The target is a Pseudomonas alcaligenes protein containing a putative pyridoxamine 5'-phosphate oxidase domain.

Target sequence: MDALSLDEELADFISQGALIRLASATATGVPDLCFGLACFVDPARQRLRVAFDERQAGAVLQLAVQGGRAALVFSDPVSHRTVQIKTRDARLGGVAGSELAEIARRVSLANRRLDLIGFGDPFASTLNGYEPERLVFLHCGIHALFDQTPGPNAGKALAGAP

The binder is a nanobody of 121 residues, numbered sequentially rather than by an antibody scheme.

Starting sequence: QVQLQESGGGLVQAGGSLRLSCAASGRTSTLLVMGWFRQAPGKEREFVAAIFRIGGSTNYADSVKGRFTISRDNAKNTVYLQMNSLKPEDTAVYYCAASDEYYPGAKFEYWGQGTQVTVSS

The two are predicted to dock like this:
Amino acid sequence: MDALSLDEELADFISQGALIRLASATATGVPDLCFGLACFVDPARQRLRVAFDERQAGAVLQLAVQGGRAALVFSDPVSHRTVQIKTRDARLGGVAGSELAEIARRVSLANRRLDLIGFGDPFASTLNGYEPERLVFLHCGIHALFDQTPGPNAGKALAGAP
Amino acid sequence: QVQLQESGGGLVQAGGSLRLSCAASGRTSTLLVMGWFRQAPGKEREFVAAIFRIGGSTNYADSVKGRFTISRDNAKNTVYLQMNSLKPEDTAVYYCAASDEYYPGAKFEYWGQGTQVTVSS
């Protein structure tokens, strides 16, 4: 079965400074949530690599990989635009030293969006703080897409099976 | 690339203890899992123990639970296997292994040369 692809505009939205949350649940359905730092989209726009600080995110990351099911939520704090991506194939990969500069640049984009609404430093850098040596990627494909922007379209499926 | 070097093997009497070490070098920042396998003469290589960098989760083969303990020194990129209450059946070449991926069923990508452990009765 072929993986779903993001259109270019959506790929740019999630990769260029969106705030990122990851949710997953235990086998008994107890949910847990953590924050992501930066999202990278492959050239075919079918696969994501999302950076996390393992200290903050480790428990949720382990749940996602063990169950394979997770939800990523991307939002703009200024416009409140929100997109949810569900996945069934989560796995973890390491972060190379050569990737650190671009992760930092994308985190700074998110921090600048927070600054625009009055949540600049030190709040933004505390919220999105990380240690480079604790970074890990969540790798995943796209099982389903949803618009979760507050308003009449909240919960609307954009692609894939619910 | 990543290179793995085992040390600490040797000859020990049944009931004794040994501590194996495995040092990782090279591009180690991507390593998420390190662990140990063993291969006795004429047998297939079998899993012994692994430790996951995130959260320090460990996993053990049933045959070694309660006797072996895996641990990691994150600053040195080194894992240890403390082997207690050794039995002649533990005699094998012990291999260090590592992976930069983590998911159920993931294969280990990097392997050491092995260190011999011999347990005499």
């Amino acid at each position: 079965m072929d993986a779903l692809s993001l259109d270019e505009e959506l790929a740019d939205f999630i990769s260029q400074g969106a705030l990122i949350r990851l949710a997953s649940a235990t086998a008994t359905g107890v949910p847990d949530l953590c924050f992501g730092l930066a999202c990278f989209v492959d050239p075919a726009r079918q696969r994501l690599r999302v950076a996390f600080d393992e200290r903050q995110a480790g428990a949720v990351l382990q749940l996602a990989v063990q169950g394979g099911r997770a939800a990523l939520v991307f939002s703009d704090p200024v416009s409140h635009r929100t997109v949810q991506i569900k996945t069934r194939d989560a796995r973890l990969g390491g972060v190379a030293g050569s990737e650190l500069a671009e992760i930092a640049r994308r985190v700074s984009l998110a921090n600048r969006r927070l600054d625009l609404i009055g949540f600049g430093d030190p709040f933004a850098s505390t919220l999105n703080g990380y240690e480079p040596e604790r970074l890990v990627f969540l790798h995943c494909g796209i099982h389903a897409l949803f618009d979760q922007t507050p308003g009449p379209n909240a919960g609307k499926a954009l692609a894939g099976a619910p | 690339q990543v290179q793995l070097q085992e040390s600490g093997g040797g000859l020990v009497q049944a009931g004794g203890s040994l501590r194996l070490s495995c040092a990782a070098s090279g591009r180690t920042s991507t390593l998420l899992v390190m662990g140990w396998f063993r291969q006795a003469p004429g047998k297939e290589r079998e899993f012994v123990a692994a430790i996951f960098r995130i959260g320090g989760s460990t996993n053990y083969a049933d045959s070694v639970k309660g006797r072996f303990t895996i641990s990691r020194d994150n600053a040195k990129n080194t894992v240890y296997l403390q082997m207690n209450s050794l039995k002649p059946e533990d005699t094998a070449v012990y291999y260090c292994a590592a992976s930069d991926e983590y998911y159920p069923g993931a294969k280990f990508e990097y392997w050491g040369q092995g260190t011999q452990v011999t347990v005499s009765s």

The target site spans a helical stretch from Glu54 to Gln66, a strand and loop around Leu92 and Gly94, and a segment from Pro132 to Val136. All structures and binding outcomes here come from computation, and none has been measured.

## Candidate 1

Problem: Evaluate how Tyr102 to Ala in CDR3 affects the starting binder.

Solution: It probably underperforms by a wide margin. Tyr102 rests against target Val65 and Leu92 and forms a backbone-to-backbone hydrogen bond with Leu92. The variant cannot be placed reliably on the target. Alanine retains the backbone groups, so the missing ring is the likely cause.

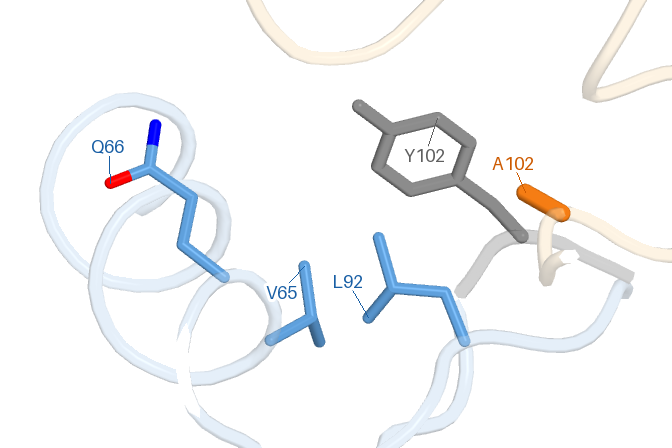
Tyr102 to Ala, with the old side chain gray, the new one orange, and target Val65, Gln66 and Leu92 blue. The close-ups each come from a single predicted structure, whose polar contacts are dashed; only those that persist from model to model count as bonds in the text.

## Candidate 2

Problem: Does Tyr103 to Val in CDR3 leave binding better or worse?

Solution: Far worse, by prediction. Tyr103 lies against target Arg91, and with valine no dependable binding position emerges. A short, branched side chain probably cannot replace the broad face a ring offers arginine.

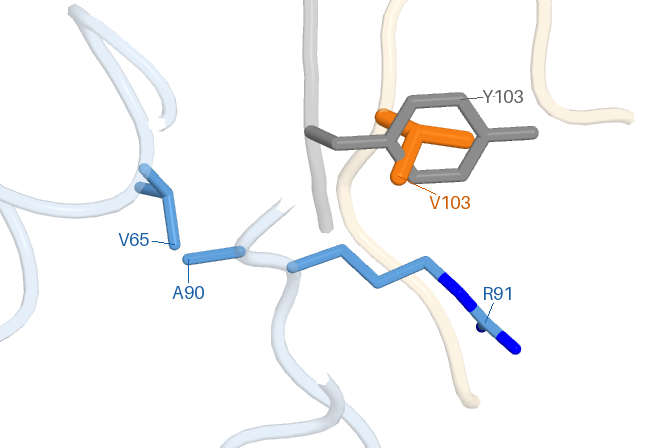
Tyr103 to Val, with target Val65, Ala90 and Arg91.

## Candidate 3

Problem: What happens to binding with Arg53 to Asn in CDR2?

Solution: Predicted binding gets much weaker. Arg53 forms a salt bridge with target Glu54 and a hydrogen bond to the backbone of target Leu135. Asparagine is shorter and neutral, which may explain why the variant's placement is uncertain.

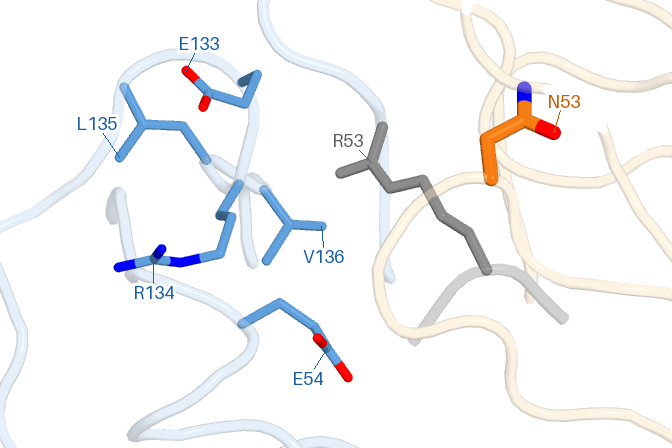
Arg53 to Asn, with target Glu54 and Glu133 through Val136.

## Candidate 4

Problem: Say what Tyr103 to Glu in CDR3 does to the interaction.

Solution: It greatly loosens the modelled interaction. Glutamate could in principle pair with target Arg91, the tyrosine's partner, yet no convincing complex forms. Together with valine, this suggests that neither opposite charge nor a small hydrophobic group replaces the ring.

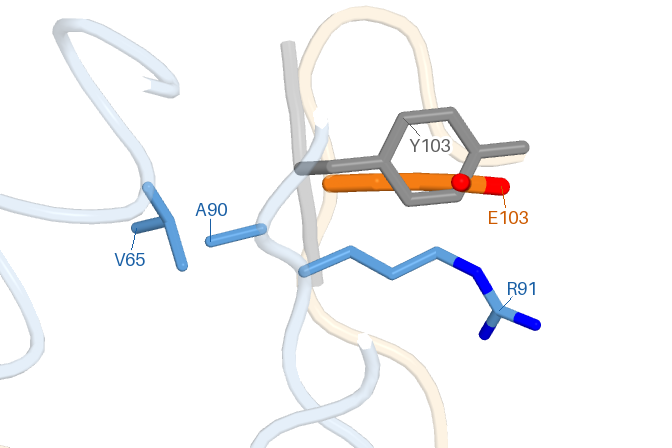
Tyr103 to Glu, with target Val65, Ala90 and Arg91.

## Candidate 5

Problem: Would Arg53 to Val in CDR2 make a stronger or weaker binder?

Solution: Much weaker, as computed. Valine can supply neither the salt bridge to target Glu54 nor the side-chain hydrogen bond to target Leu135, and the binder's position is unresolved. Both replacements point to a need for arginine's reach and charge.

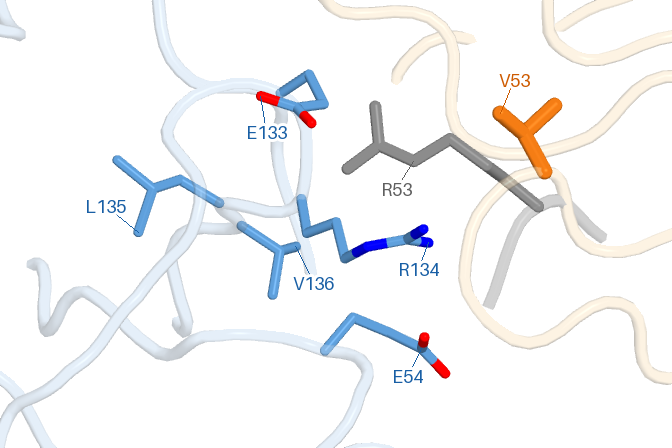
Arg53 to Val, with target Glu54 and Glu133 through Val136.

## Candidate 6

Problem: Evaluate Pro104 to Tyr in CDR3 against the running best, still the starting design.

Solution: It probably falls far short. Pro104 sits against target Val65, whereas the variant has no trustworthy fit. Proline restricts the backbone and may hold the two preceding tyrosines in place.

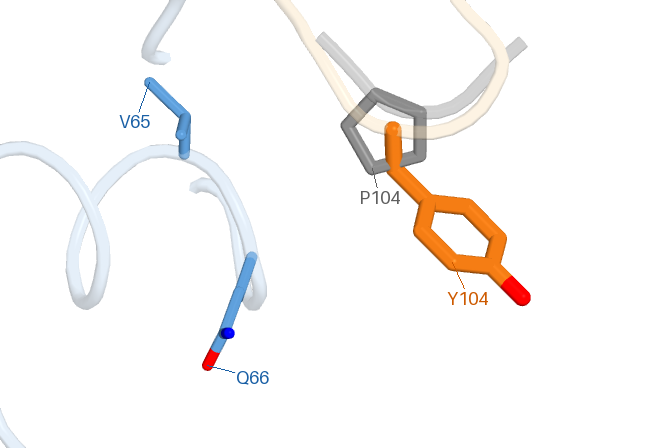
Pro104 to Tyr, with target Val65 and Gln66.

## Candidate 7

Problem: Is binding better or worse with Pro104 to Phe in CDR3?

Solution: The prediction is far worse. Proline's contact with target Val65 again gives way to an uncertain complex. Phenylalanine lacks tyrosine's hydroxyl, so bulk or lost rigidity is the likelier shared problem.

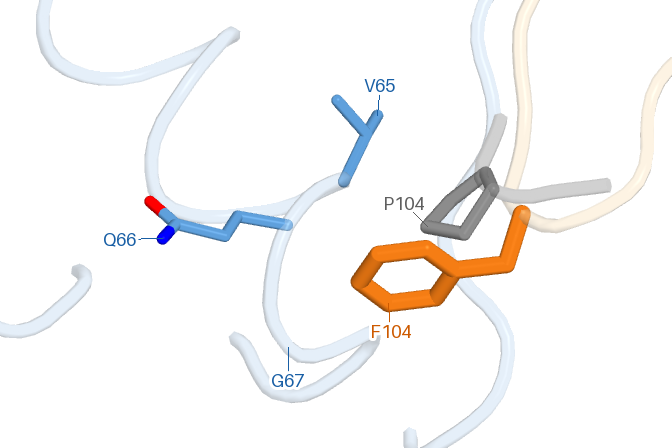
Pro104 to Phe, with target Val65, Gln66 and Gly67.

## Candidate 8

Problem: What happens if we go with Phe52 to Gln in CDR2?

Solution: Predicted binding improves. Phenylalanine touches target Gln62 and Leu92; glutamine instead hydrogen-bonds to Gln62, and binder Ile54 gains packing against that same residue. A polar partner appears to suit the target's amide better than a ring does. Gln52 is carried forward in the running best.

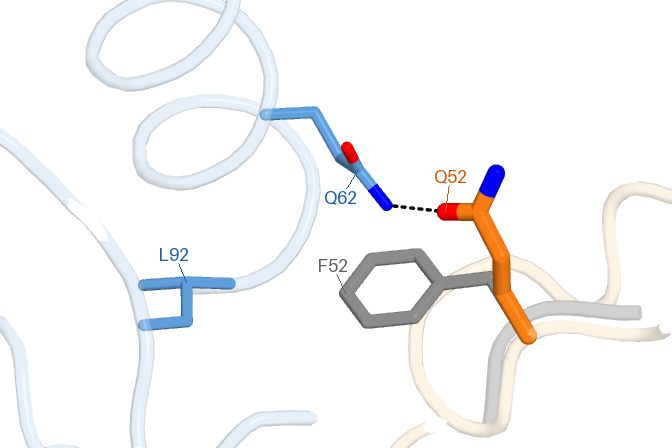
Phe52 to Gln, with target Gln62 and Leu92.

## Candidate 9

Problem: Say what Ser29 to Phe in CDR1 does to the interaction.

Solution: It is expected to loosen it sharply. Serine only grazes target Val95 and Gly97, yet the variant cannot be positioned with confidence. A rigid hydrophobic ring may fit poorly here, though serine's faint contacts do not explain so large a loss.

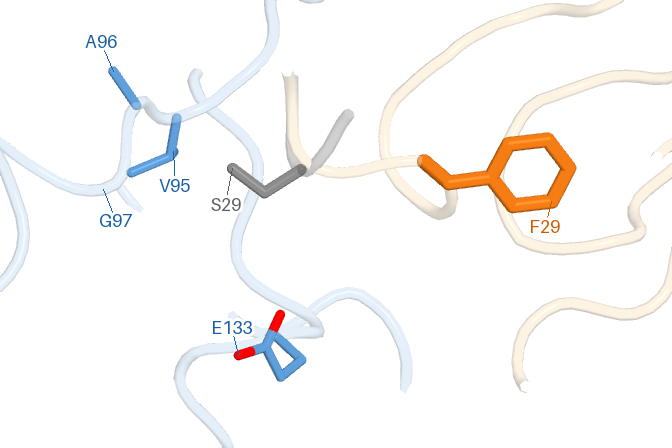
Ser29 to Phe laid onto the earlier design's pose, with target Val95, Ala96, Gly97 and Glu133.

## Candidate 10

Problem: With Gly55 to Arg in CDR2, is the binder stronger or weaker?

Solution: Stronger, by prediction. Glycine makes no lasting contact, while arginine lies along target Gly58, Ala59 and Gln62 and hydrogen-bonds to Gln62. Binder Ser57 also gains a hydrogen bond to Gln62, and binder Pro104 meets target Gln66. The long side chain probably helps by covering more of the helix. Arg55 joins Gln52 in the running best.

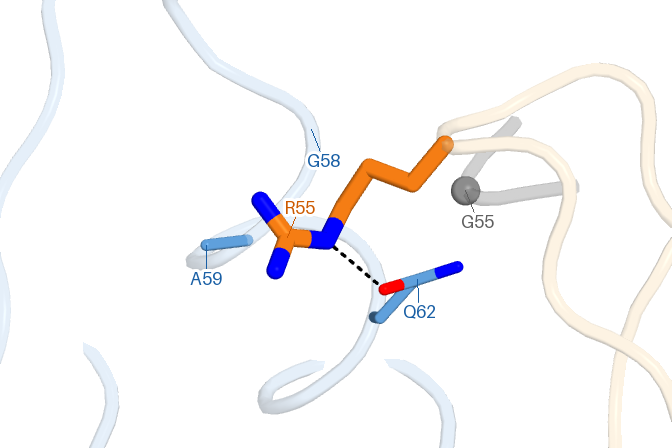
Gly55 to Arg, with target Gly58, Ala59 and Gln62.

## Candidate 11

Problem: Evaluate how Val33 to Leu in CDR1 affects this binder.

Solution: It probably matches the running best. Neither side chain consistently touches the target, which fits the neutral prediction. Val33 stays.

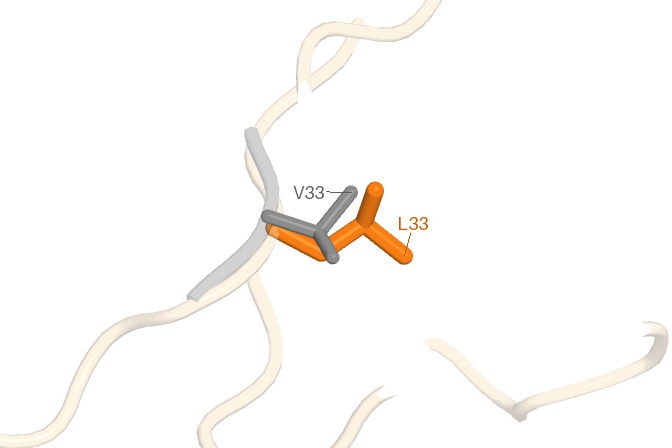
Val33 to Leu, with no target residue near enough to draw.

## Candidate 12

Problem: Does Ser29 to Arg in CDR1 leave binding better or worse?

Solution: Better, as modelled. Serine just brushes target Val95, whereas arginine rests on target Ala96 and forms a salt bridge with target Glu133. Binder Pro104 loses its packing against target Gln66. Unlike phenylalanine, arginine is flexible and charged, which probably lets it exploit the nearby acid. The running best now carries Arg29, Gln52 and Arg55.

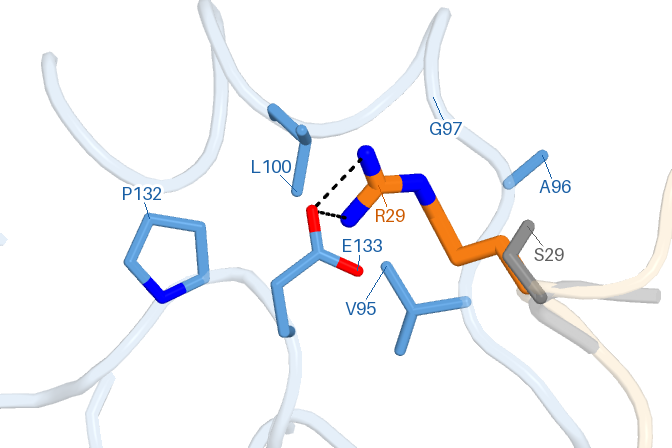
Ser29 to Arg, with target residues including Val95, Ala96 and Glu133.

## Candidate 13

Problem: What happens to binding with Tyr102 to Asn in CDR3?

Solution: Computed binding gets far weaker. Without the ring against target Val65 and Leu92, no reliable arrangement appears. Like alanine, asparagine is probably too small to cover this hydrophobic patch.

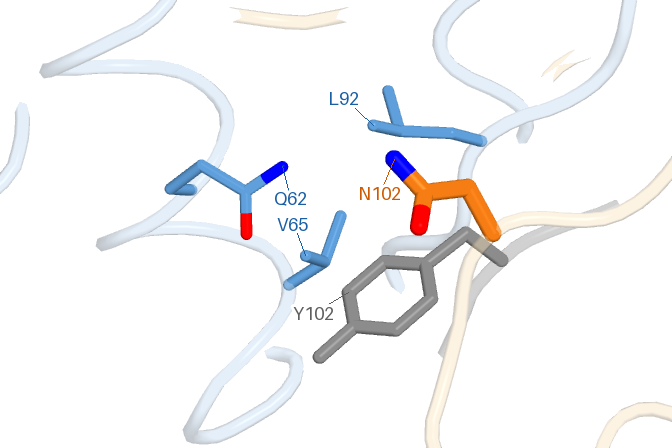
Tyr102 to Asn, with target Gln62, Val65 and Leu92.

## Candidate 14

Problem: Say what Pro104 to Ala in CDR3 does to the interaction.

Solution: It loosens the predicted interaction. Proline's packing against target Val65 fades to glancing contact with Val65 and Gln66, and binder Arg29 loses its salt bridge to target Glu133. The penalty is milder than with the aromatics, suggesting that both compactness and proline's shape matter.

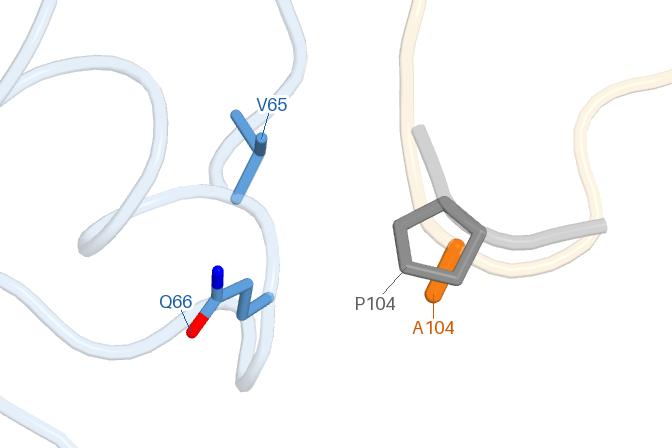
Pro104 to Ala, with target Val65 and Gln66.

## Candidate 15

Problem: Would Ile54 to Pro in CDR2 give a stronger or weaker binder?

Solution: A much weaker one is predicted. Binder Ile54 contacts target Glu54, Gly58, Gln62 and Val136, and its backbone hydrogen-bonds to Gln62. Proline trades Val136 for target Leu92 and loses that bond, possibly because it has no backbone NH. Binder Gln52 and Arg55 also lose their hydrogen bonds to Gln62, and binder Leu32 leaves Val136. A new hydrogen bond from binder Arg53 to the target Glu133 backbone evidently does not compensate.

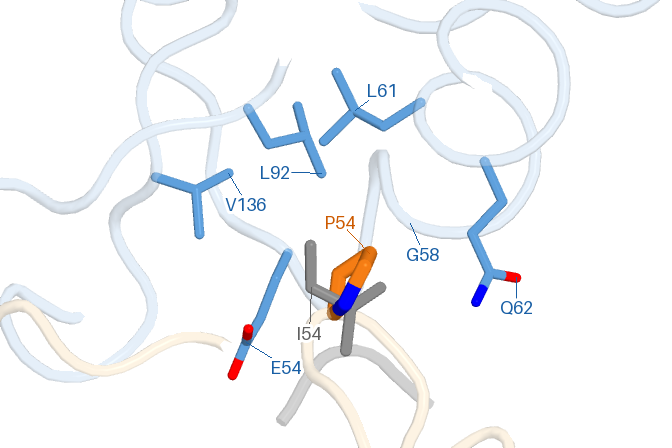
Ile54 to Pro, with target Glu54, Gly58, Leu61, Gln62, Leu92 and Val136.

## Candidate 16

Problem: Evaluate Leu32 to Val in CDR1 against the running best.

Solution: It probably underperforms. Leucine spans target Leu92, Gly93, Gly94 and Val136, while valine reaches only Leu92 and Gly93. In the binder, Arg29 loses its salt bridge, Gln52 its hydrogen bond, and Ile54 its contact with target Glu54. Binder Arg53 gains contacts with target Glu133 and Val136, and Ile54 with target Leu61, suggesting that the interface shifts around the shorter side chain.

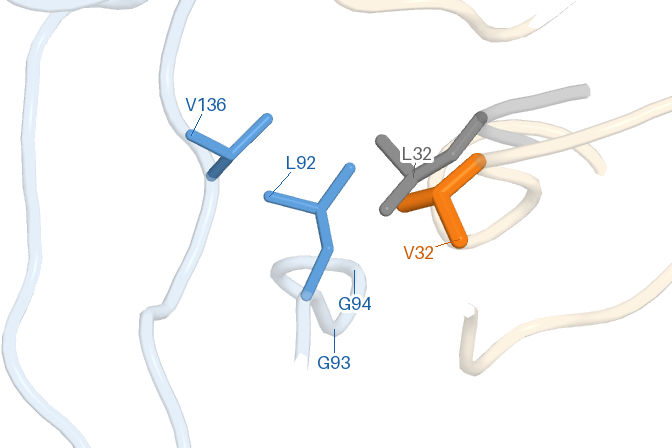
Leu32 to Val, with target Leu92, Gly93, Gly94 and Val136.

## Candidate 17

Problem: Is binding better or worse with Ile54 to Lys in CDR2?

Solution: Far worse, as computed. Isoleucine nestles between the target helix and target Val136, while the lysine variant has no well-defined placement. Despite the acidic target Glu54 nearby, this spot seems to need hydrophobic fit more than charge.

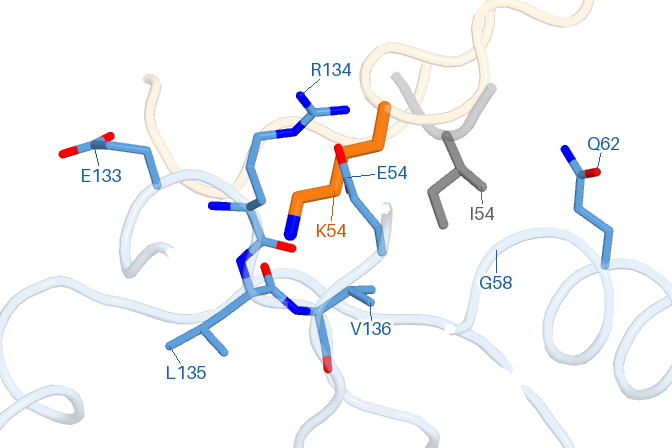
Ile54 to Lys laid onto the earlier design's pose, with target residues including Glu54, Gly58, Gln62 and Val136.

## Candidate 18

Problem: What happens if we go with Arg55 to Pro in CDR2?

Solution: Predicted binding weakens greatly. Arginine covers target Gly58 and Ala59 and hydrogen-bonds to target Gln62; proline keeps no stable contact. Binder Ile54 also loses its backbone bond to Gln62 and its contact with target Val136, suggesting a distorted loop. Binder Tyr102 and Pro104 gain contacts with target Gln66, apparently too little to compensate.

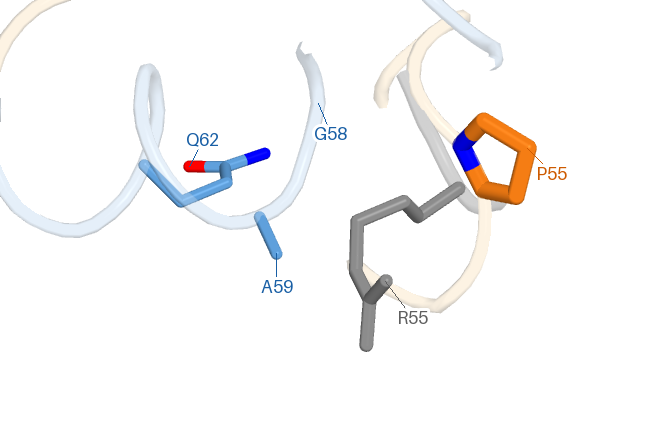
Arg55 to Pro, with target Gly58, Ala59 and Gln62.

## What this target wants

The overall best is candidate 12, combining Ser29 to Arg, Phe52 to Gln and Gly55 to Arg. It is predicted to bind far better than the start, with a confidently modelled interface.

Final sequence: QVQLQESGGGLVQAGGSLRLSCAASGRTRTLLVMGWFRQAPGKEREFVAAIQRIRGSTNYADSVKGRFTISRDNAKNTVYLQMNSLKPEDTAVYYCAASDEYYPGAKFEYWGQGTQVTVSS

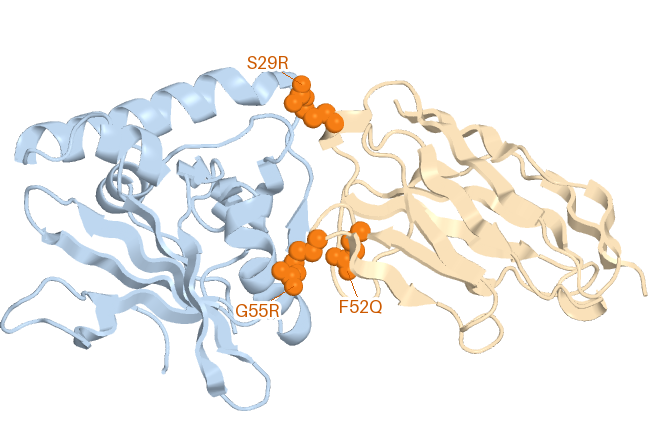
The final complex, with the target pale blue, the binder pale orange, and side chains that differ from the start as orange spheres.

The predictions favor a CDR3 with Tyr102 over target Val65 and Leu92, Tyr103 against target Arg91, and a compact, rigid Pro104. In CDR2 they favor positive Arg53 facing target Glu54, hydrophobic Ile54, and hydrogen-bond partners for target Gln62 at binder positions 52 and 55. In CDR1 they favor Leu32, long enough to reach target Val136, and flexible, positive Arg29 beside target Glu133.

They disfavor smaller replacements for either tyrosine, Arg53 or Leu32, as well as phenylalanine at binder position 29, aromatics or alanine at 104, lysine at 54, and proline at 54 or 55.